The starting design is a 93-residue minibinder that lays its first strand along a strand of the target, a lipoyl-binding domain-containing protein from the Terrabacteria group.

Target: MPDLEGAEEITIGAWSKKKGDHVNEGETLLEALTDKVNAEIPSPVSGVVEELLLEEGDPVSPGQPIAKVSLD

Starting design: RNFSRENGKPVLTLLIPPSEPEDLIPVLREFIRAAENEEEPVEVTEINVKQFAYSLRLVRRKHRGDERKREAVRRAERLFAELERAVERRRRQ

A model of the two together, with the target as the first chain:
Amino acid sequence: MPDLEGAEEITIGAWSKKKGDHVNEGETLLEALTDKVNAEIPSPVSGVVEELLLEEGDPVSPGQPIAKVSLD
Amino acid sequence: RNFSRENGKPVLTLLIPPSEPEDLIPVLREFIRAAENEEEPVEVTEINVKQFAYSLRLVRRKHRGDERKREAVRRAERLFAELERAVERRRRQ
Repeated sequence: MPDLEGAEEITIGAWSKKKGDHVNEGETLLEALTDKVNAEIPSPVSGVVEELLLEEGDPVSPGQPIAKVSLD
Repeated sequence: RNFSRENGKPVLTLLIPPSEPEDLIPVLREFIRAAENEEEPVEVTEINVKQFAYSLRLVRRKHRGDERKREAVRRAERLFAELERAVERRRRQ
């Protein structure tokens, strides 16, 4: 299996919010696990979580949709 | 796109931020094109800039001093600046 530099393996680690929760701009929404570090992913907006599109343990690609948030 | 309206209220689809510059570059290009073509409201475009600013900080931190990634990081930085300019132009309209 070729191991090309630049490929990124990301997994959903833990959600900090659930459907119906309010999230503030800058507040951690989830933790993603990469091959080297855990990354806290903040919400770029304040709003209400309408849907979580992935579950903990799911593999994800950069740029992949992870949640829907209705803006305040 | 990553935006829709429900009852007049914007609903934003959040994306996993890339931590590799090679993955960030094509996403930035797509959003620059969308901003230039006015495919979404400027307020949504401004929110995307915040999301990409955070992504770029992660990329810079992860790859600080890594010569293999230097050119890709610079390219992502230039594209982010281009996105900022596209948004600024939209706001002046």

The binder's backbone, from Pro10 to Ile16, hydrogen-bonds to the target between Gly63 and Leu71. Alongside, the binder's second helix rests on target Pro42, Pro44 and Val45. All structures and binding outcomes here are computed, and experiments might show otherwise. Each design is compared with the working design, the best so far.

## Design 1: Lys9Arg

What would you expect Lys9Arg to do to binding strength, if anything?

Prediction: Probably nothing. Binder Lys9, in the loop before the strand, lies against target Ser70, whereas arginine hydrogen-bonds to the backbone of target Leu71. Elsewhere, binder Lys50 loses its packing with target Glu25, and binder Tyr54 its hydrogen bond to target Glu40, perhaps cancelling any gain. The starting design stays.

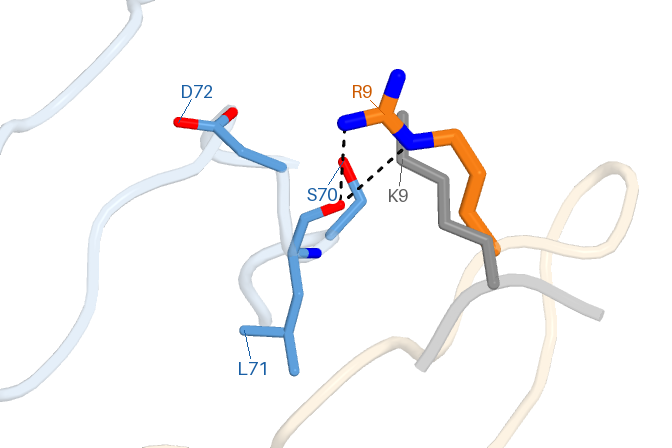
Lys9Arg, with the old side chain gray, the new one orange, and target Ser70, Leu71 and Asp72 blue. Each close-up shows one of several predicted models, with close polar atoms joined by dashes; only those that persist from model to model count as bonds in the text.

## Design 2: Leu15Phe

Would one anticipate weaker binding with Leu15Phe?

Prediction: No, comparable binding is anticipated. On the binder's strand, Leu15 spans target Gly63, Gln64 and Pro65, while phenylalanine touches only Gly63. Neighbouring binder Ile16 trades packing against target Gly63 and Gln64 for Ile41. The rearrangement brings no advantage, so leucine stays.

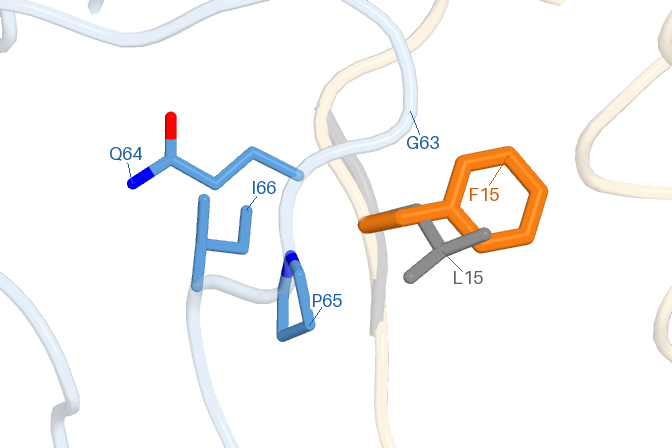
Leu15Phe beside target Gly63, Gln64, Pro65 and Ile66.

## Design 3: Ser19Lys

Is Ser19Lys better, worse or the same for binding?

Prediction: Worse. Binder Ser19, in the loop after the strand, hydrogen-bonds to target Glu8. Lysine might seem a natural partner for that acid, but its placement cannot be modelled reliably, so the cause of the decline is uncertain. Serine stays.

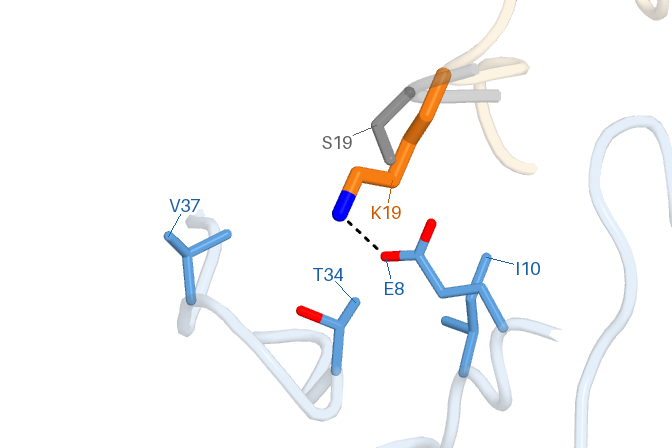
Ser19Lys with target Glu8, Ile10, Thr34 and Val37.

## Design 4: Leu12Ala

How does Leu12Ala alter recognition of the target?

Prediction: Recognition improves greatly. Binder Leu12 touches target Val45 and shares a backbone hydrogen bond with target Val69. Alanine keeps the bond and gives up the packing. Farther along, binder Ile16 shifts its contacts, and binder Glu20 no longer sits near the like-charged target Glu8. A smaller side chain may let the paired strands settle more comfortably. Leu12Ala enters the working design.

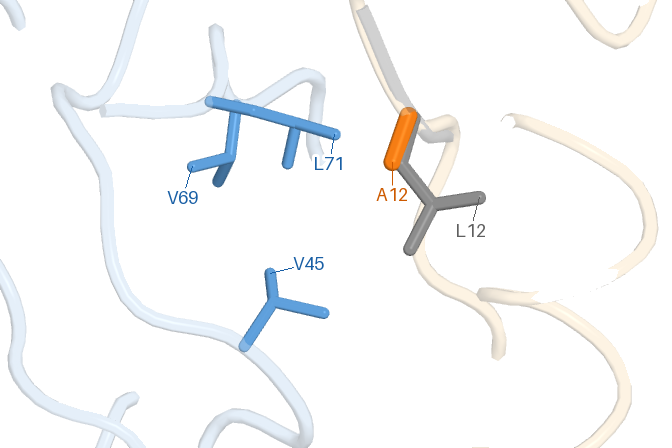
Leu12Ala with target Val45, Val69 and Leu71.

## Design 5: Glu6Val/Lys9Arg

For binding, is Glu6Val/Lys9Arg an improvement or a regression?

Prediction: An improvement. Binder Glu6 holds a negative charge near target Glu50, and valine packs there without that repulsion. Binder Lys9 only grazes target Leu71 in the working design, whereas arginine forms a salt bridge with target Glu50 and both touches and hydrogen-bonds to target Ser70. Better charge matching is a plausible explanation. Lys9Arg alone is neutral in an earlier background, so the credit cannot be apportioned. Both replacements are carried forward.

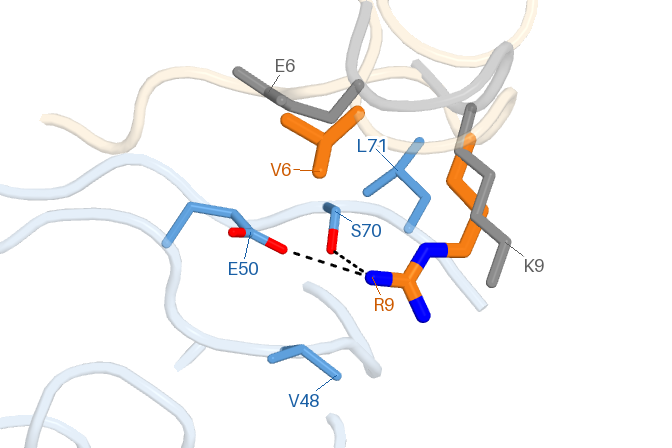
Glu6Val/Lys9Arg with target Val48, Glu50, Ser70 and Leu71.

## Design 6: Thr13Glu/Leu15Pro

Would I regret ordering Thr13Glu/Leu15Pro?

Prediction: Probably, as modelled binding gets far worse. Binder Thr13 rests on target Pro65, while glutamate lies against target Lys68 instead. Proline at binder position 15 keeps target Gly63 but loses Gln64 and Pro65. Proline also restricts the backbone and may distort the strand, although neither replacement is tested alone. Both are dropped.

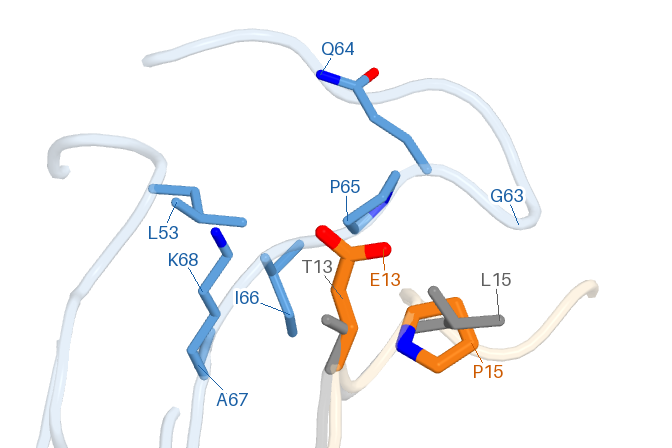
Thr13Glu/Leu15Pro with target Gly63, Gln64, Pro65 and Lys68.

## Design 7: Ile16Pro/Glu40Met

What would you expect Ile16Pro/Glu40Met to do to binding?

Prediction: Probably weaken it severely. Binder Ile16 makes backbone hydrogen bonds with target Gly63 and Gln64. Proline, which has no amide hydrogen to donate, loses this bonding and the contact with target Pro62. Binder Arg9 also loses its polar links to target Glu50 and Ser70. Binder position 40 makes no lasting target contact with either side chain, so proline is the likelier cause. Neither replacement is kept.

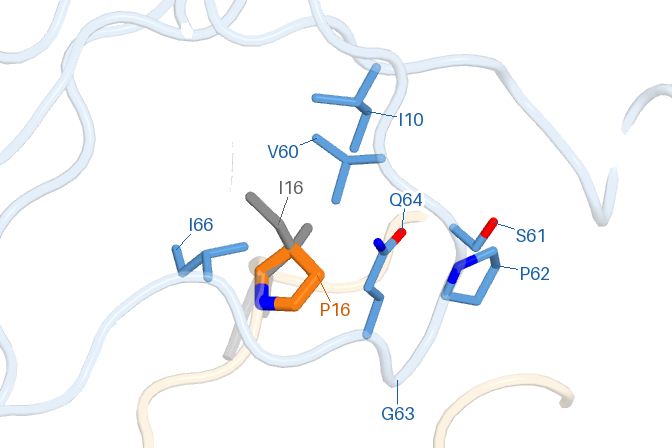
Ile16Pro with target Val60, Pro62, Gly63, Gln64 and Ile66.

## Design 8: Tyr54Val

Should Tyr54Val bind less well than the working design?

Prediction: Yes, weaker binding is anticipated. From the binder's second helix, both side chains reach target Pro42, but valine probably covers its ring less fully than tyrosine does. Binder Ile47 also loses target Val45, and binder Arg9 moves its salt bridge from target Glu50 to Asp72. Tyrosine stays.

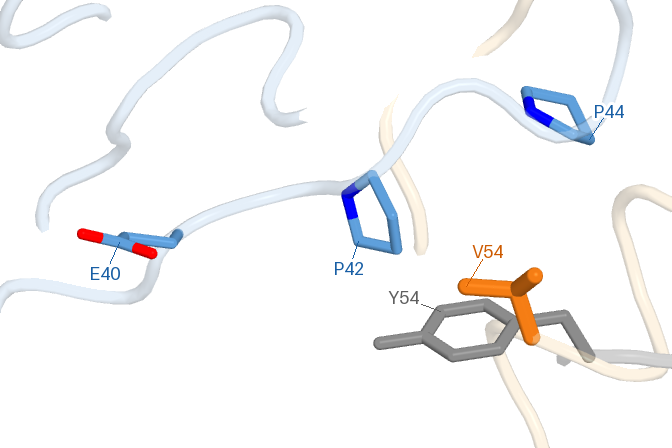
Tyr54Val with target Glu40, Pro42 and Pro44.

## Design 9: Leu15Phe

In the current working design, is Leu15Phe better, worse or the same for binding?

Prediction: Worse. Leucine and phenylalanine both touch target Gly63, Gln64 and Pro65, so the contacts do not explain the result. The same replacement is neutral in the starting design, suggesting that tolerance for a bulky ring depends on the rest of the binder. Leucine stays.

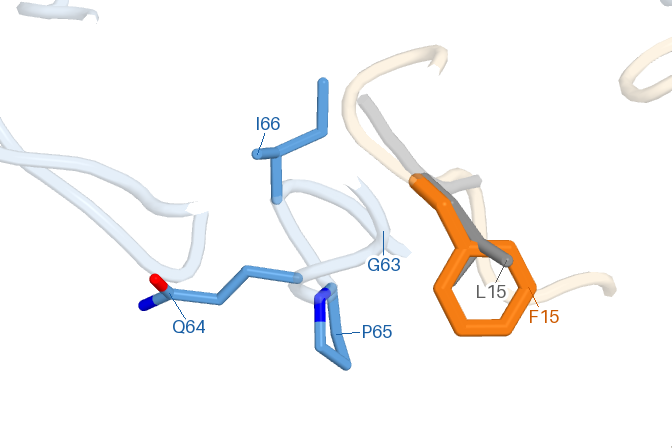
Leu15Phe with target Gly63, Gln64, Pro65 and Ile66.

## Design 10: Ile16Tyr

How does Ile16Tyr change the way the binder recognises the target?

Prediction: Recognition improves. Binder Ile16, just past the strand, sits against target Val60, Pro62 and Ile66. Tyrosine gives up Ile66 but extends to target Ile10, Ala32 and Ile41, with the backbone hydrogen bonds intact. The larger ring appears to fill this hydrophobic patch more completely. Ile16Tyr is carried forward.

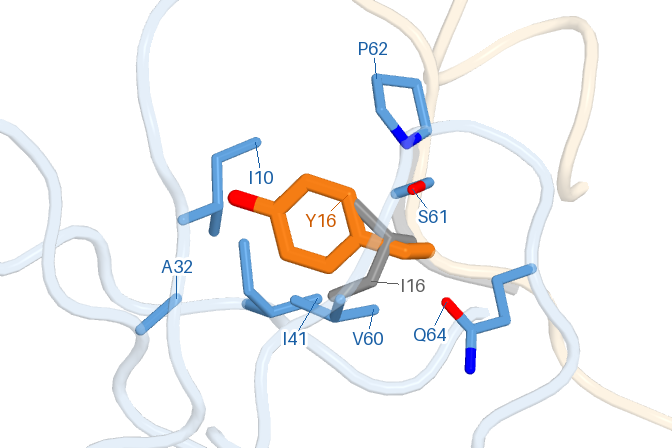
Ile16Tyr with target Ile10, Ala32, Ile41, Val60 and Pro62.

## Design 11: Leu14Ile/Gln51Val

Is Leu14Ile/Gln51Val an improvement or a regression in binding?

Prediction: A large regression. Isoleucine at binder position 14 keeps leucine's backbone bonds and its contacts with target Pro44 and Val69, adding packing against Ile66 and Ala67. Binder position 51 touches target Pro44 either way. No lost contact explains the result. Both new side chains branch close to the backbone and may fit awkwardly, but their effects cannot be separated. Both are dropped.

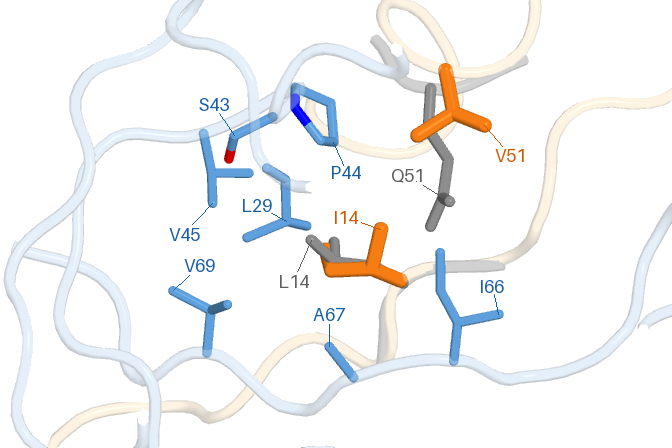
Leu14Ile/Gln51Val with target Pro44, Ile66, Ala67 and Val69.

## Design 12: Ile47Ala

Is Ile47Ala something I would regret ordering?

Prediction: No, it improves modelled binding. Binder Ile47, on the second helix, touches target Val45 and Leu71, and alanine retains only Leu71. Meanwhile, binder Ala12 gains contact with target Leu71, and binder Arg9 with target Val48. As at position 12, trimming a side chain near target Val45 may let its neighbours sit closer. Ile47Ala joins the working design.

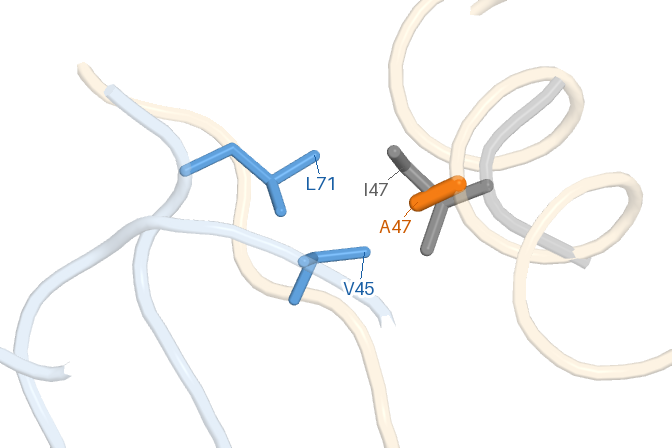
Ile47Ala with target Val45 and Leu71.

## Design 13: Arg9Tyr/Val11Ser

What, if anything, should Arg9Tyr/Val11Ser do to binding strength?

Prediction: Probably weaken it greatly. Binder Arg9 now lies against target Val48, hydrogen-bonds to Ser70 and Leu71, and forms a salt bridge with Asp72. Uncharged tyrosine merely brushes this region. Binder Val11 rests on target Lys68 and Ser70, where the smaller serine makes only glancing contact. Either loss could loosen this end of the strand. Neither replacement is kept.

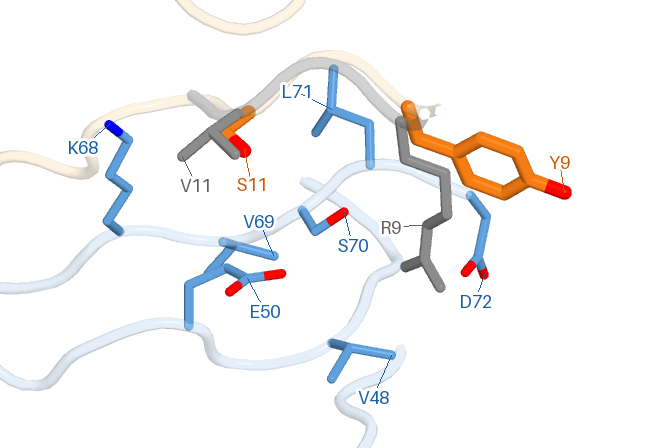
Arg9Tyr/Val11Ser with target Val48, Lys68, Ser70, Leu71 and Asp72.

## Design 14: Tyr16Phe/Asp23Phe

Would one anticipate poorer binding from Tyr16Phe/Asp23Phe?

Prediction: No, similar binding is expected. Binder Phe16 keeps tyrosine's contacts and adds target Leu4 and Ser61, suggesting that the hydroxyl is dispensable. On the binder's first helix, Phe23 keeps aspartate's contact with target Pro62 and adds Glu5, while binder Arg9 loses a hydrogen bond to target Ser70. The extra packing yields no net gain, and the working design stands.

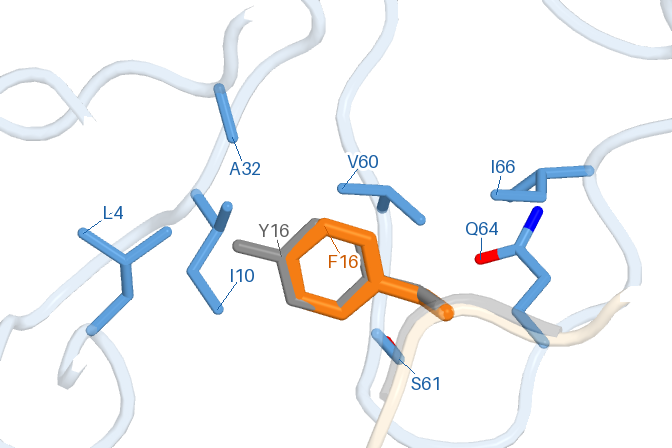
Tyr16Phe with target Leu4, Ile10, Ala32, Val60 and Ser61.

## Design 15: Glu43Val

Does Glu43Val bind better than the working design, worse or the same?

Prediction: About the same. This position on the binder's second helix only skims target Leu71 with either side chain, so its charge probably matters little. Binder Arg9 again loses a hydrogen bond to target Ser70 without evident cost. Glutamate stays.

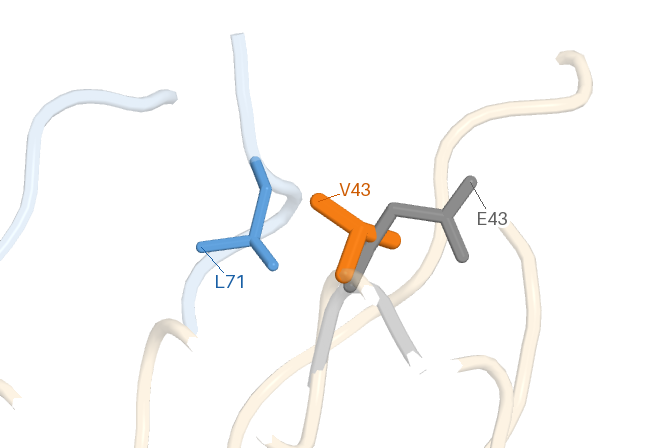
Glu43Val with target Leu71.

## Design 16: Arg1Ser

How does Arg1Ser affect recognition of the target?

Prediction: Recognition is essentially unchanged. Neither side chain at the binder's amino terminus holds a persistent contact with the target, which likely explains the indifference. Arginine stays.

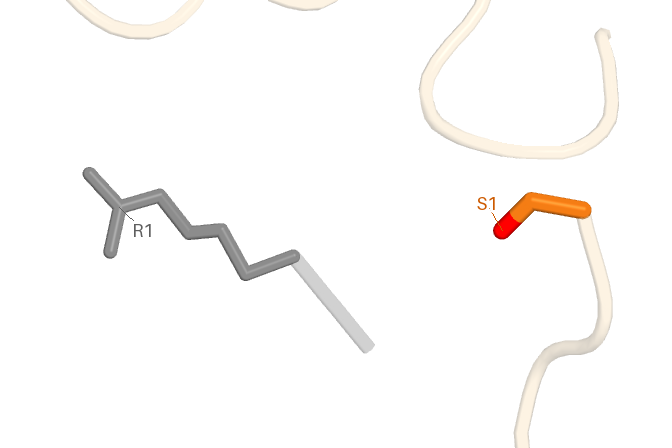
Arg1Ser, with the old binder laid onto the new pose and no target residue near enough to draw.

## What this target wants

The best design overall carries Glu6Val/Lys9Arg/Leu12Ala/Ile16Tyr/Ile47Ala and is predicted to bind far better than the starting design.

Final design: RNFSRVNGRPVATLLYPPSEPEDLIPVLREFIRAAENEEEPVEVTEANVKQFAYSLRLVRRKHRGDERKREAVRRAERLFAELERAVERRRRQ

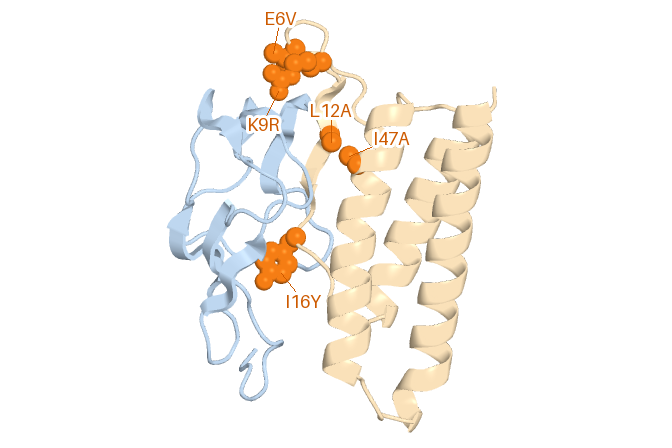
The final complex, with the target pale blue, the binder pale orange, and side chains that differ from the start as orange spheres.

The predictions favor a binder whose backbone, from position 10 to 16, pairs with the target between Gly63 and Leu71. At one end, they favor an aromatic ring at binder position 16, reaching target Ile10, Ala32 and Ile41. At the other, they favor binder Val6 together with Arg9, an uncharged and a positive side chain near target Glu50 and Asp72. Near target Val45 and Leu71, alanine is preferred to the larger residues at binder positions 12 and 47.

They also favor keeping Val11, Thr13, Leu14 and Leu15 on the binder's strand, Ser19 in the following loop, and Gln51 and Tyr54 over target Pro44 and Pro42. Replacements to avoid include Leu15Phe, Ser19Lys and Tyr54Val. The largest predicted losses come from paired replacements, so blame there is less certain: they involve proline at binder position 15 or 16, Leu14Ile/Gln51Val, and Arg9Tyr/Val11Ser.